The target is a CBS domain-containing protein from Oxalobacteraceae.

Target sequence: MNLATDACLAPIASLMQPLASSVTLDQTIQEVEALLAQRHVSAAPVRSTGGSLLGIITSGDLLRFHASGKDAAQVKVWEICHYRPLEVAPDVSIKEVAALMADRGIHHAVVAQDGKVEGIVSSLDFVRLVAKA

Starting antibody Fv, numbered sequentially along each chain: VH: DVQLQESGPSLVKPSQTLSLTCSVTGDSVTDDYWSWIRKFPGNRLEYMGYVVYPSGKFYNPSLKSRISITRDTSKNQYYLDLNSVTTEDTATYYCANENKDYWGQGTLVTVSA VL: DIVLTQSPATLSVTPGNSVSLSCRASQSVYRRLHWYQQKSHESPRLLIKYANQLVSGIPSRFRGRGRGTRFRLSINSVETEDFGMYFCQQNYTQHLTFGGGTKLEIK

Every structure and every effect on binding described here is a computed prediction, and none has been measured.

## Variant 1: CDR-H1 and CDR-L3

Heavy D32R + light Y92G: a far worse binder, by prediction. In the parent sequence, light Y92 lies against the target's helical L100 and R104, hydrogen-bonds to D103, and reaches R104 with a backbone hydrogen bond. Glycine removes both the ring and the hydroxyl. Heavy D32 rests against target S52, where arginine brings more bulk and the opposite charge. The variant finds no reliable placement on the target, and either mutation could be responsible.

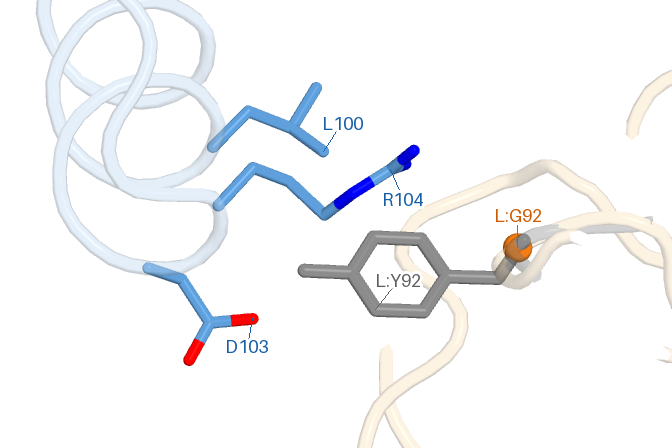
Light Y92G near target L100, D103 and R104, laid onto the parent's pose, with the old side chain gray, the new one orange and target residues blue. Only one of the repeated predictions is pictured each time, with dashes for its possible hydrogen bonds; the description keeps to bonds found in a majority of the models.

## Variant 2: CDR-H3 and CDR-L1

Introduce heavy N99M + light R31K and what you get is a steep decline in predicted binding. Light R31 lies along target E96 and forms a salt bridge with it, while heavy N99 only grazes target R84. Lysine keeps the charge but lacks arginine's reach and flat, hydrogen-bonding head. That may matter, as may the larger, nonpolar methionine, but the modeled complex is too uncertain to tell.

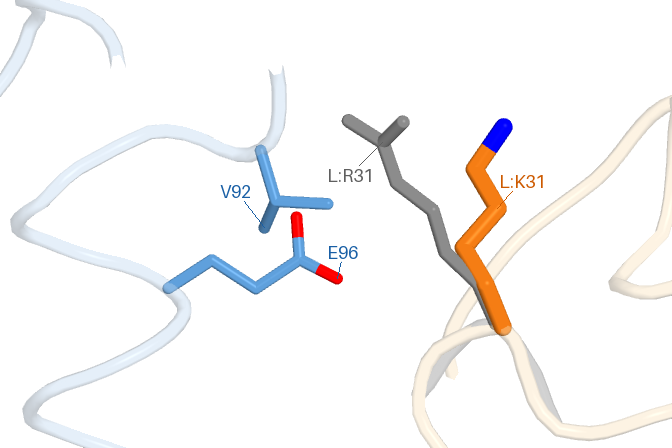
Light R31K beside target V92 and E96, laid onto the parent's pose.

## Variant 3: Both CDR1 loops

Modeling suggests that, upon heavy D32N + light Y30W, the binder loses affinity for the target. Locally, both look attractive. Heavy N32 gains a hydrogen bond to target S52. Where light Y30 covers target A99 and L100, tryptophan spreads over V88, V92, E96 and L100 and hydrogen-bonds to E96.

The cost appears nearby. Light R31 stops lying along E96, light R32 loses its hydrogen bond to the target's E87 backbone, and heavy V52 leaves target L54. The larger ring may win its contacts at its neighbors' expense.

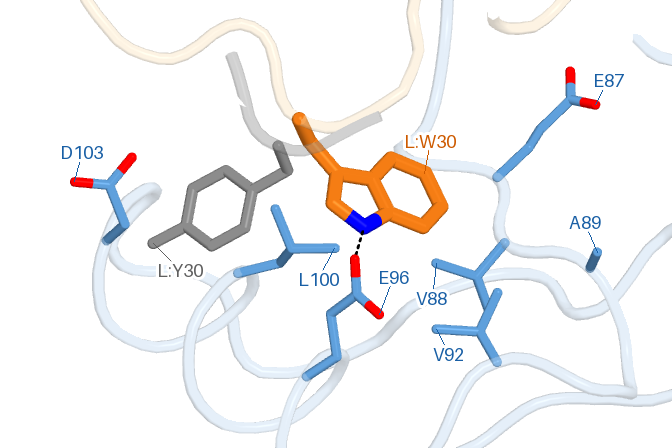
Light Y30W among target V88, V92, E96 and L100.

## Variant 4: Neighbors in CDR-H1

Heavy D31Q + heavy Y33F: essentially no change in predicted binding. Phenylalanine gives up the tyrosine's hydrogen bonds to the backbone of target L54 and R84, but its ring still nestles against L54, Y83 and R84. Heavy Q31 keeps the aspartate's bond to target S48 and trades S52 for T49, while heavy D32 picks up a bond to S52. The ring at heavy 33 seems to matter more than the hydroxyl, although the new bonds could mask a loss. The parent sequence stays.

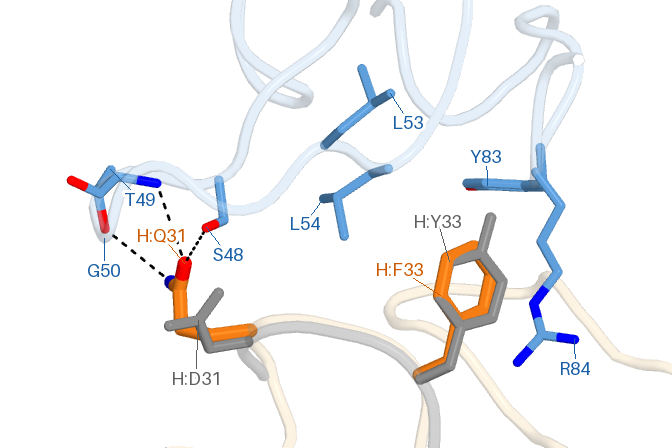
Heavy Y33F and D31Q with target S48, T49, L54, Y83 and R84.

## Variant 5: CDR-H1 and CDR-L2

Introduce heavy Y33F + light Q53R and the model gives you an improvement in binding. Heavy F33 again keeps the ring contacts without the hydrogen bonds. Light Q53 has no lasting contact with the target, and the longer arginine just brushes target A89 and Q113. So little contact does not explain the gain, though a positive charge may suit the nearby acidic residues, target D91 and D114. Both mutations enter the parent sequence.

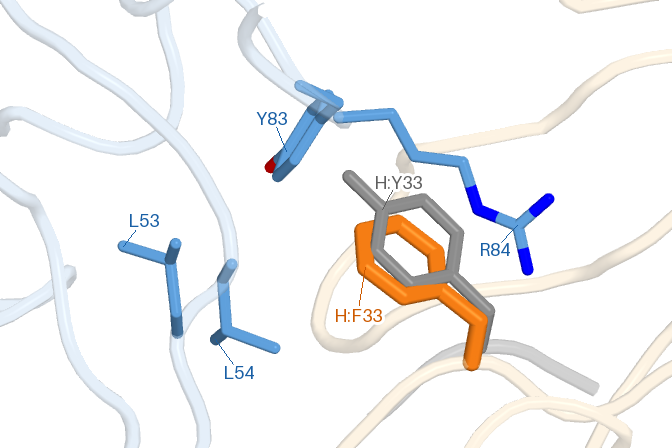
Heavy Y33F against target L54, Y83 and R84.

## Variant 6: CDR-H1 and CDR-H3

Modeling suggests that, upon heavy D31S + heavy K100Y, the binder loses much of its affinity. Both positions face one target loop: heavy D31 hydrogen-bonds to S48 and S52 and touches G50, and heavy K100 skims S52. Serine may be too short to keep those bonds, or tyrosine too bulky for the space. No dependable complex emerges to distinguish these explanations.

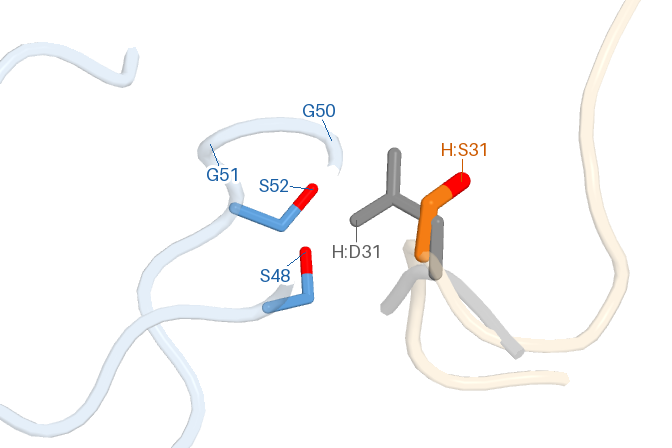
Heavy D31S by target S48, G50 and S52, laid onto the parent's pose.

## Variant 7: Light-chain tyrosines

Light Y30R + light Y50F: a much worse binder in the prediction, with no settled position on the target. Light Y30 rests on target A99, L100 and D103, a partly hydrophobic helix face that plausibly suits a ring better than a flexible, charged chain. Arginine also adds positive charge beside light R31 and R32. Light Y50 has only a glancing contact with target E87, but losing its hydroxyl may contribute.

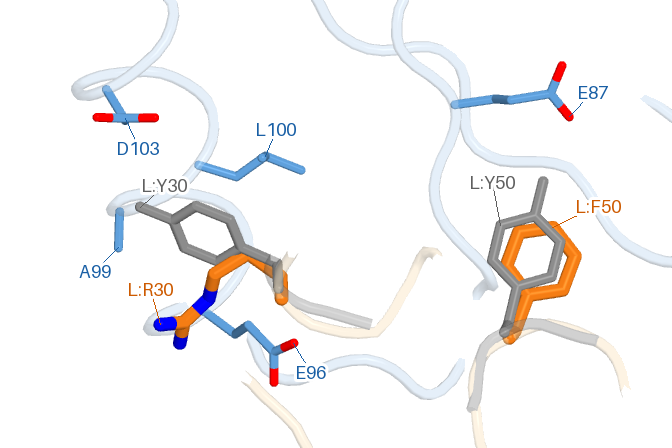
Light Y30R and Y50F near target E87, A99, L100 and D103, laid onto the parent's pose.

## Variant 8: CDR-H3 and CDR-L2

Introduce heavy E98D + light R53L and expect a sharp decline in binding. Heavy E98 forms a salt bridge with target R84, whereas aspartate, one carbon shorter, leaves only a backbone hydrogen bond to it. The antibody also docks differently, with light L53 against target R104, away from the A89 and Q113 that arginine approaches. The salt bridge may need glutamate's length, but the lost charge at light 53 could also drive the shift.

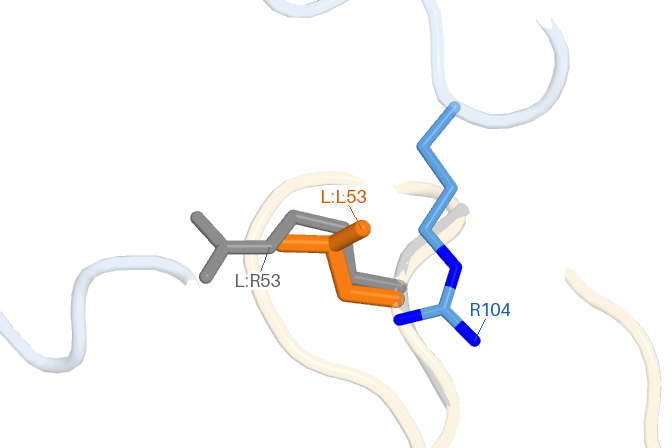
Light R53L near target R104, with the parent laid onto the variant's pose.

## Variant 9: Heavy-chain serines

Modeling suggests that, upon heavy S35R + heavy S55Y, the binder's affinity falls. Heavy Y55 touches target W78, as the serine already does, so it finds no new partner. Heavy S35 sits at the fringe of target R84, and arginine there makes no stable target contact. Light N91 and Q94 gain hydrogen bonds to R84, but light R32 moves close to target R104. Repulsion between like charges may outweigh the new bonds.

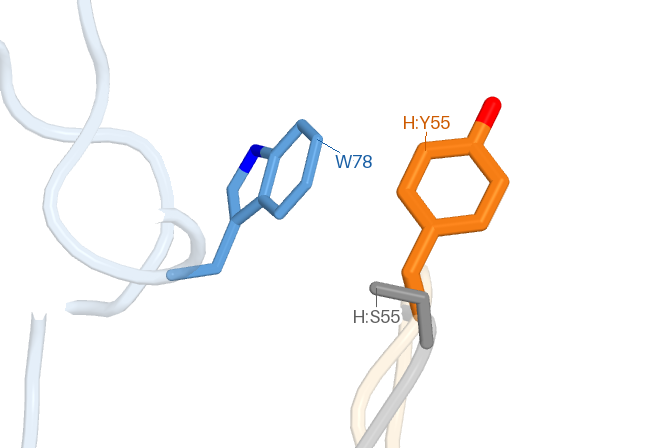
Heavy S55Y beside target W78.

## Variant 10: Leucines in CDR-H1 and CDR-L3

Heavy D31L + light Y92L: a far weaker predicted binder, which the model cannot place with confidence. Leucine's side chain can reproduce neither heavy D31's hydrogen bonds to target S48 and S52 nor light Y92's bond to target D103. It is hydrophobic enough for target L100, but greasiness alone is probably a poor substitute at sites with polar partners.

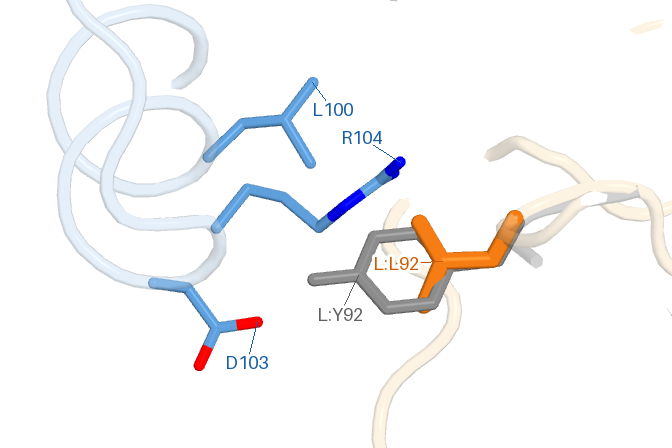
Light Y92L near target L100, D103 and R104, laid onto the parent's pose.

## Variant 11: CDR-H2 and CDR-H3

Introduce heavy P54I + heavy E98R and what you get is a large computed drop in binding. Heavy P54 leans on target W78, and isoleucine would keep that spot nonpolar while changing its shape. Heavy E98R would turn the salt bridge with target R84 into a meeting of positive charges. This is the likelier culprit, though no trustworthy pose is available to check it.

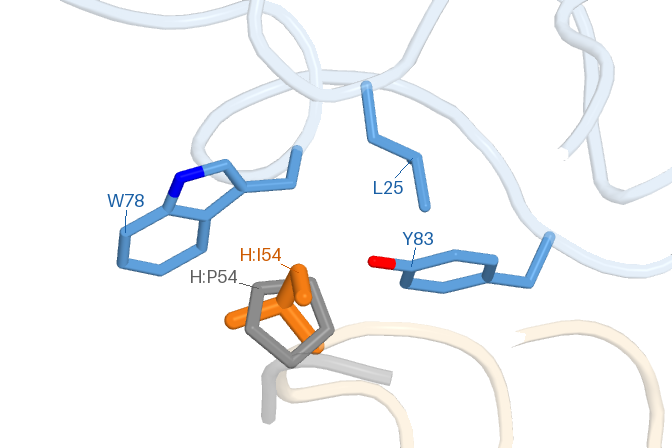
Heavy P54I near target L25, W78 and Y83, laid onto the parent's pose.

## Variant 12: CDR-H2 and CDR-L3

Modeling suggests that, upon heavy P54K + light L96Y, the binder gains affinity. Light L96 hardly reaches target R84, but tyrosine both presses against it and hydrogen-bonds to it, a good match for a side chain with a flat, polar head. Heavy K54 keeps the proline's contact with target W78, as lysine's long hydrocarbon stem allows.

Meanwhile, heavy D31 moves its hydrogen bonds from target S48 and S52 to T49, and heavy D32 leaves S52. The fuller grip on R84 is a plausible source of the gain, although it is not tested alone. Both mutations join the parent sequence.

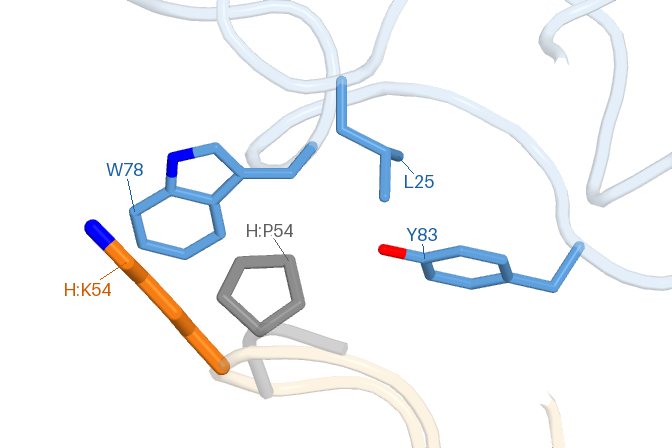
Heavy P54K with target L25, W78 and Y83.

## Variant 13: CDR-H2 and CDR-L1

Heavy G56L + light Y30W: a worse binder, according to the model. Heavy G56 lies at the edge of target Y83, and leucine forms no lasting contact here. Light W30 keeps target A99 and L100, extends to E96 and D103, and hydrogen-bonds to D103. Heavy Y53 also reaches target D26. These contacts do not explain the decline, but both variants carrying light W30 fare worse, hinting that tyrosine fits better.

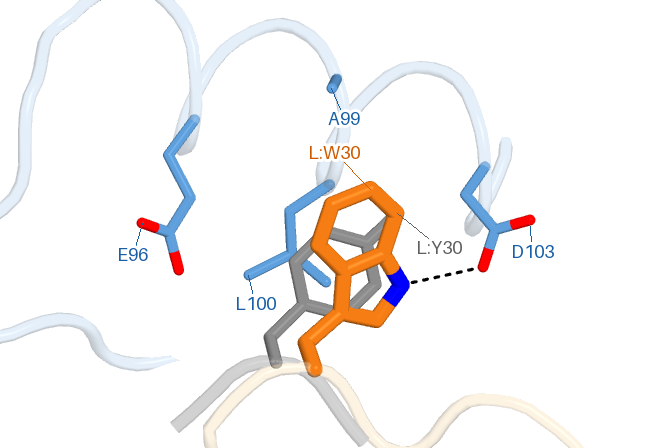
Light Y30W against target E96, A99, L100 and D103.

## Variant 14: Heavy 56 and light 92

Introduce heavy G56L + light Y92N and the prediction is a steep decline in binding. This time heavy L56 settles against target W78 and Y83, while heavy S55 loses W78 and light R53 meets target A89. Light N92 hydrogen-bonds to target R104 but gives up the tyrosine's hold on L100 and D103, and light Y30 slips off target A99. Every variant that replaces light Y92 does far worse, which points to its importance, although each carries another mutation.

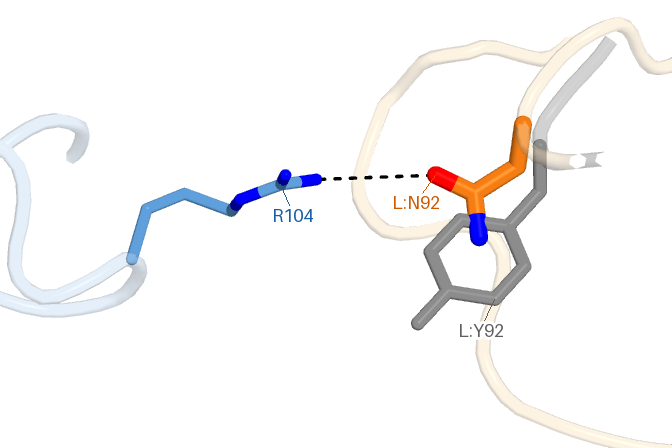
Light Y92N beside target R104, with the parent laid onto the variant's pose.

## Variant 15: Heavy 56 and light 29

Modeling suggests that, upon heavy G56V + light V29I, the binder gains affinity for the target. Where glycine only skims target Y83, valine fits against both W78 and Y83, offering a compact hydrophobic surface to the aromatic rings. Light 29 has no persistent target contact before or after, so any effect is presumably indirect, perhaps through the shape of CDR-L1.

Elsewhere, heavy D32 hydrogen-bonds to target S52, heavy Y53 reaches D26 and light R53 rests on A89. Heavy S55 loses target W78, and light K49 loses a salt bridge to D114. Leucine can reach the same rings, so valine's contacts alone do not establish the cause. Both mutations are kept.

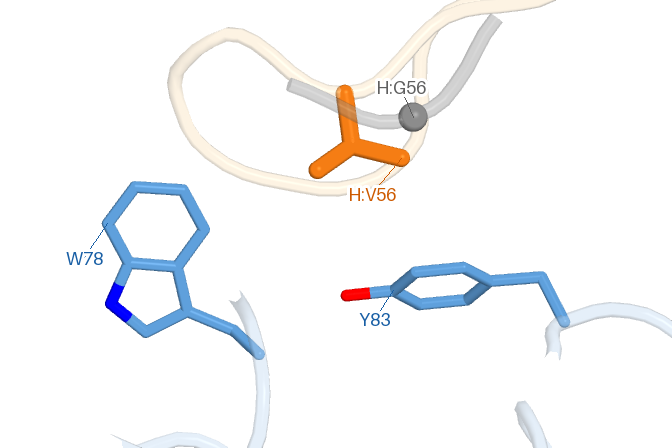
Heavy G56V against target W78 and Y83.

## The resulting design

The best design carries heavy Y33F + P54K + G56V and light V29I + Q53R + L96Y. It is predicted to bind far better than the starting antibody, with a confidently modeled interface.

Final sequence: VH: DVQLQESGPSLVKPSQTLSLTCSVTGDSVTDDFWSWIRKFPGNRLEYMGYVVYKSVKFYNPSLKSRISITRDTSKNQYYLDLNSVTTEDTATYYCANENKDYWGQGTLVTVSA VL: DIVLTQSPATLSVTPGNSVSLSCRASQSIYRRLHWYQQKSHESPRLLIKYANRLVSGIPSRFRGRGRGTRFRLSINSVETEDFGMYFCQQNYTQHYTFGGGTKLEIK

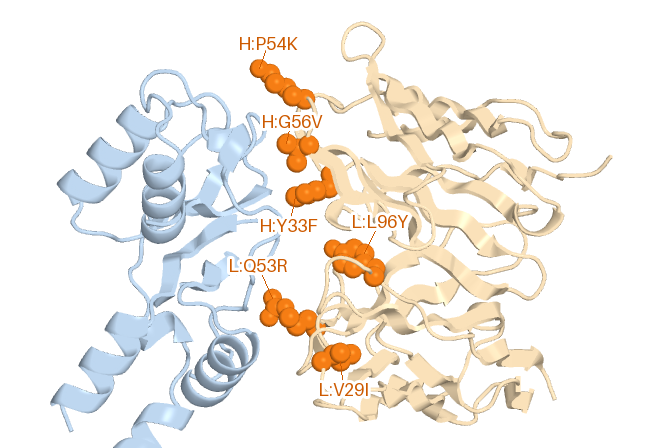
The whole final complex, with the target pale blue, the binder pale orange and side chains that differ from the start as orange spheres.

## What the target wants

The predictions favor surrounding target R84 with an acid and aromatic rings: heavy E98 for the salt bridge, heavy F33 and Y50 alongside, and light Y96 adding a hydrogen bond. The neighboring L54, Y83 and W78 suit nonpolar surfaces, supplied by heavy F33, V52, Y53, V56 and the stem of K54. The target loop from S48 to S52 takes hydrogen-bonding partners such as heavy D31, D32 and K100.

On the target helix spanning A99 to R104, the predictions favor tyrosines at light 30 and 92. The acidic residues nearby pair with arginines: light R31 and framework R67 with target E96, and light R53 with target D91.

Because the mutations come in pairs, the cautions are inferences. The predictions argue against replacing light Y92 or Y30, shortening or reversing heavy E98, swapping light R31 for lysine, removing the polar reach of heavy 31, and adding positive charge near target R84. They favor keeping these anchors while filling in weakly engaged positions beside them.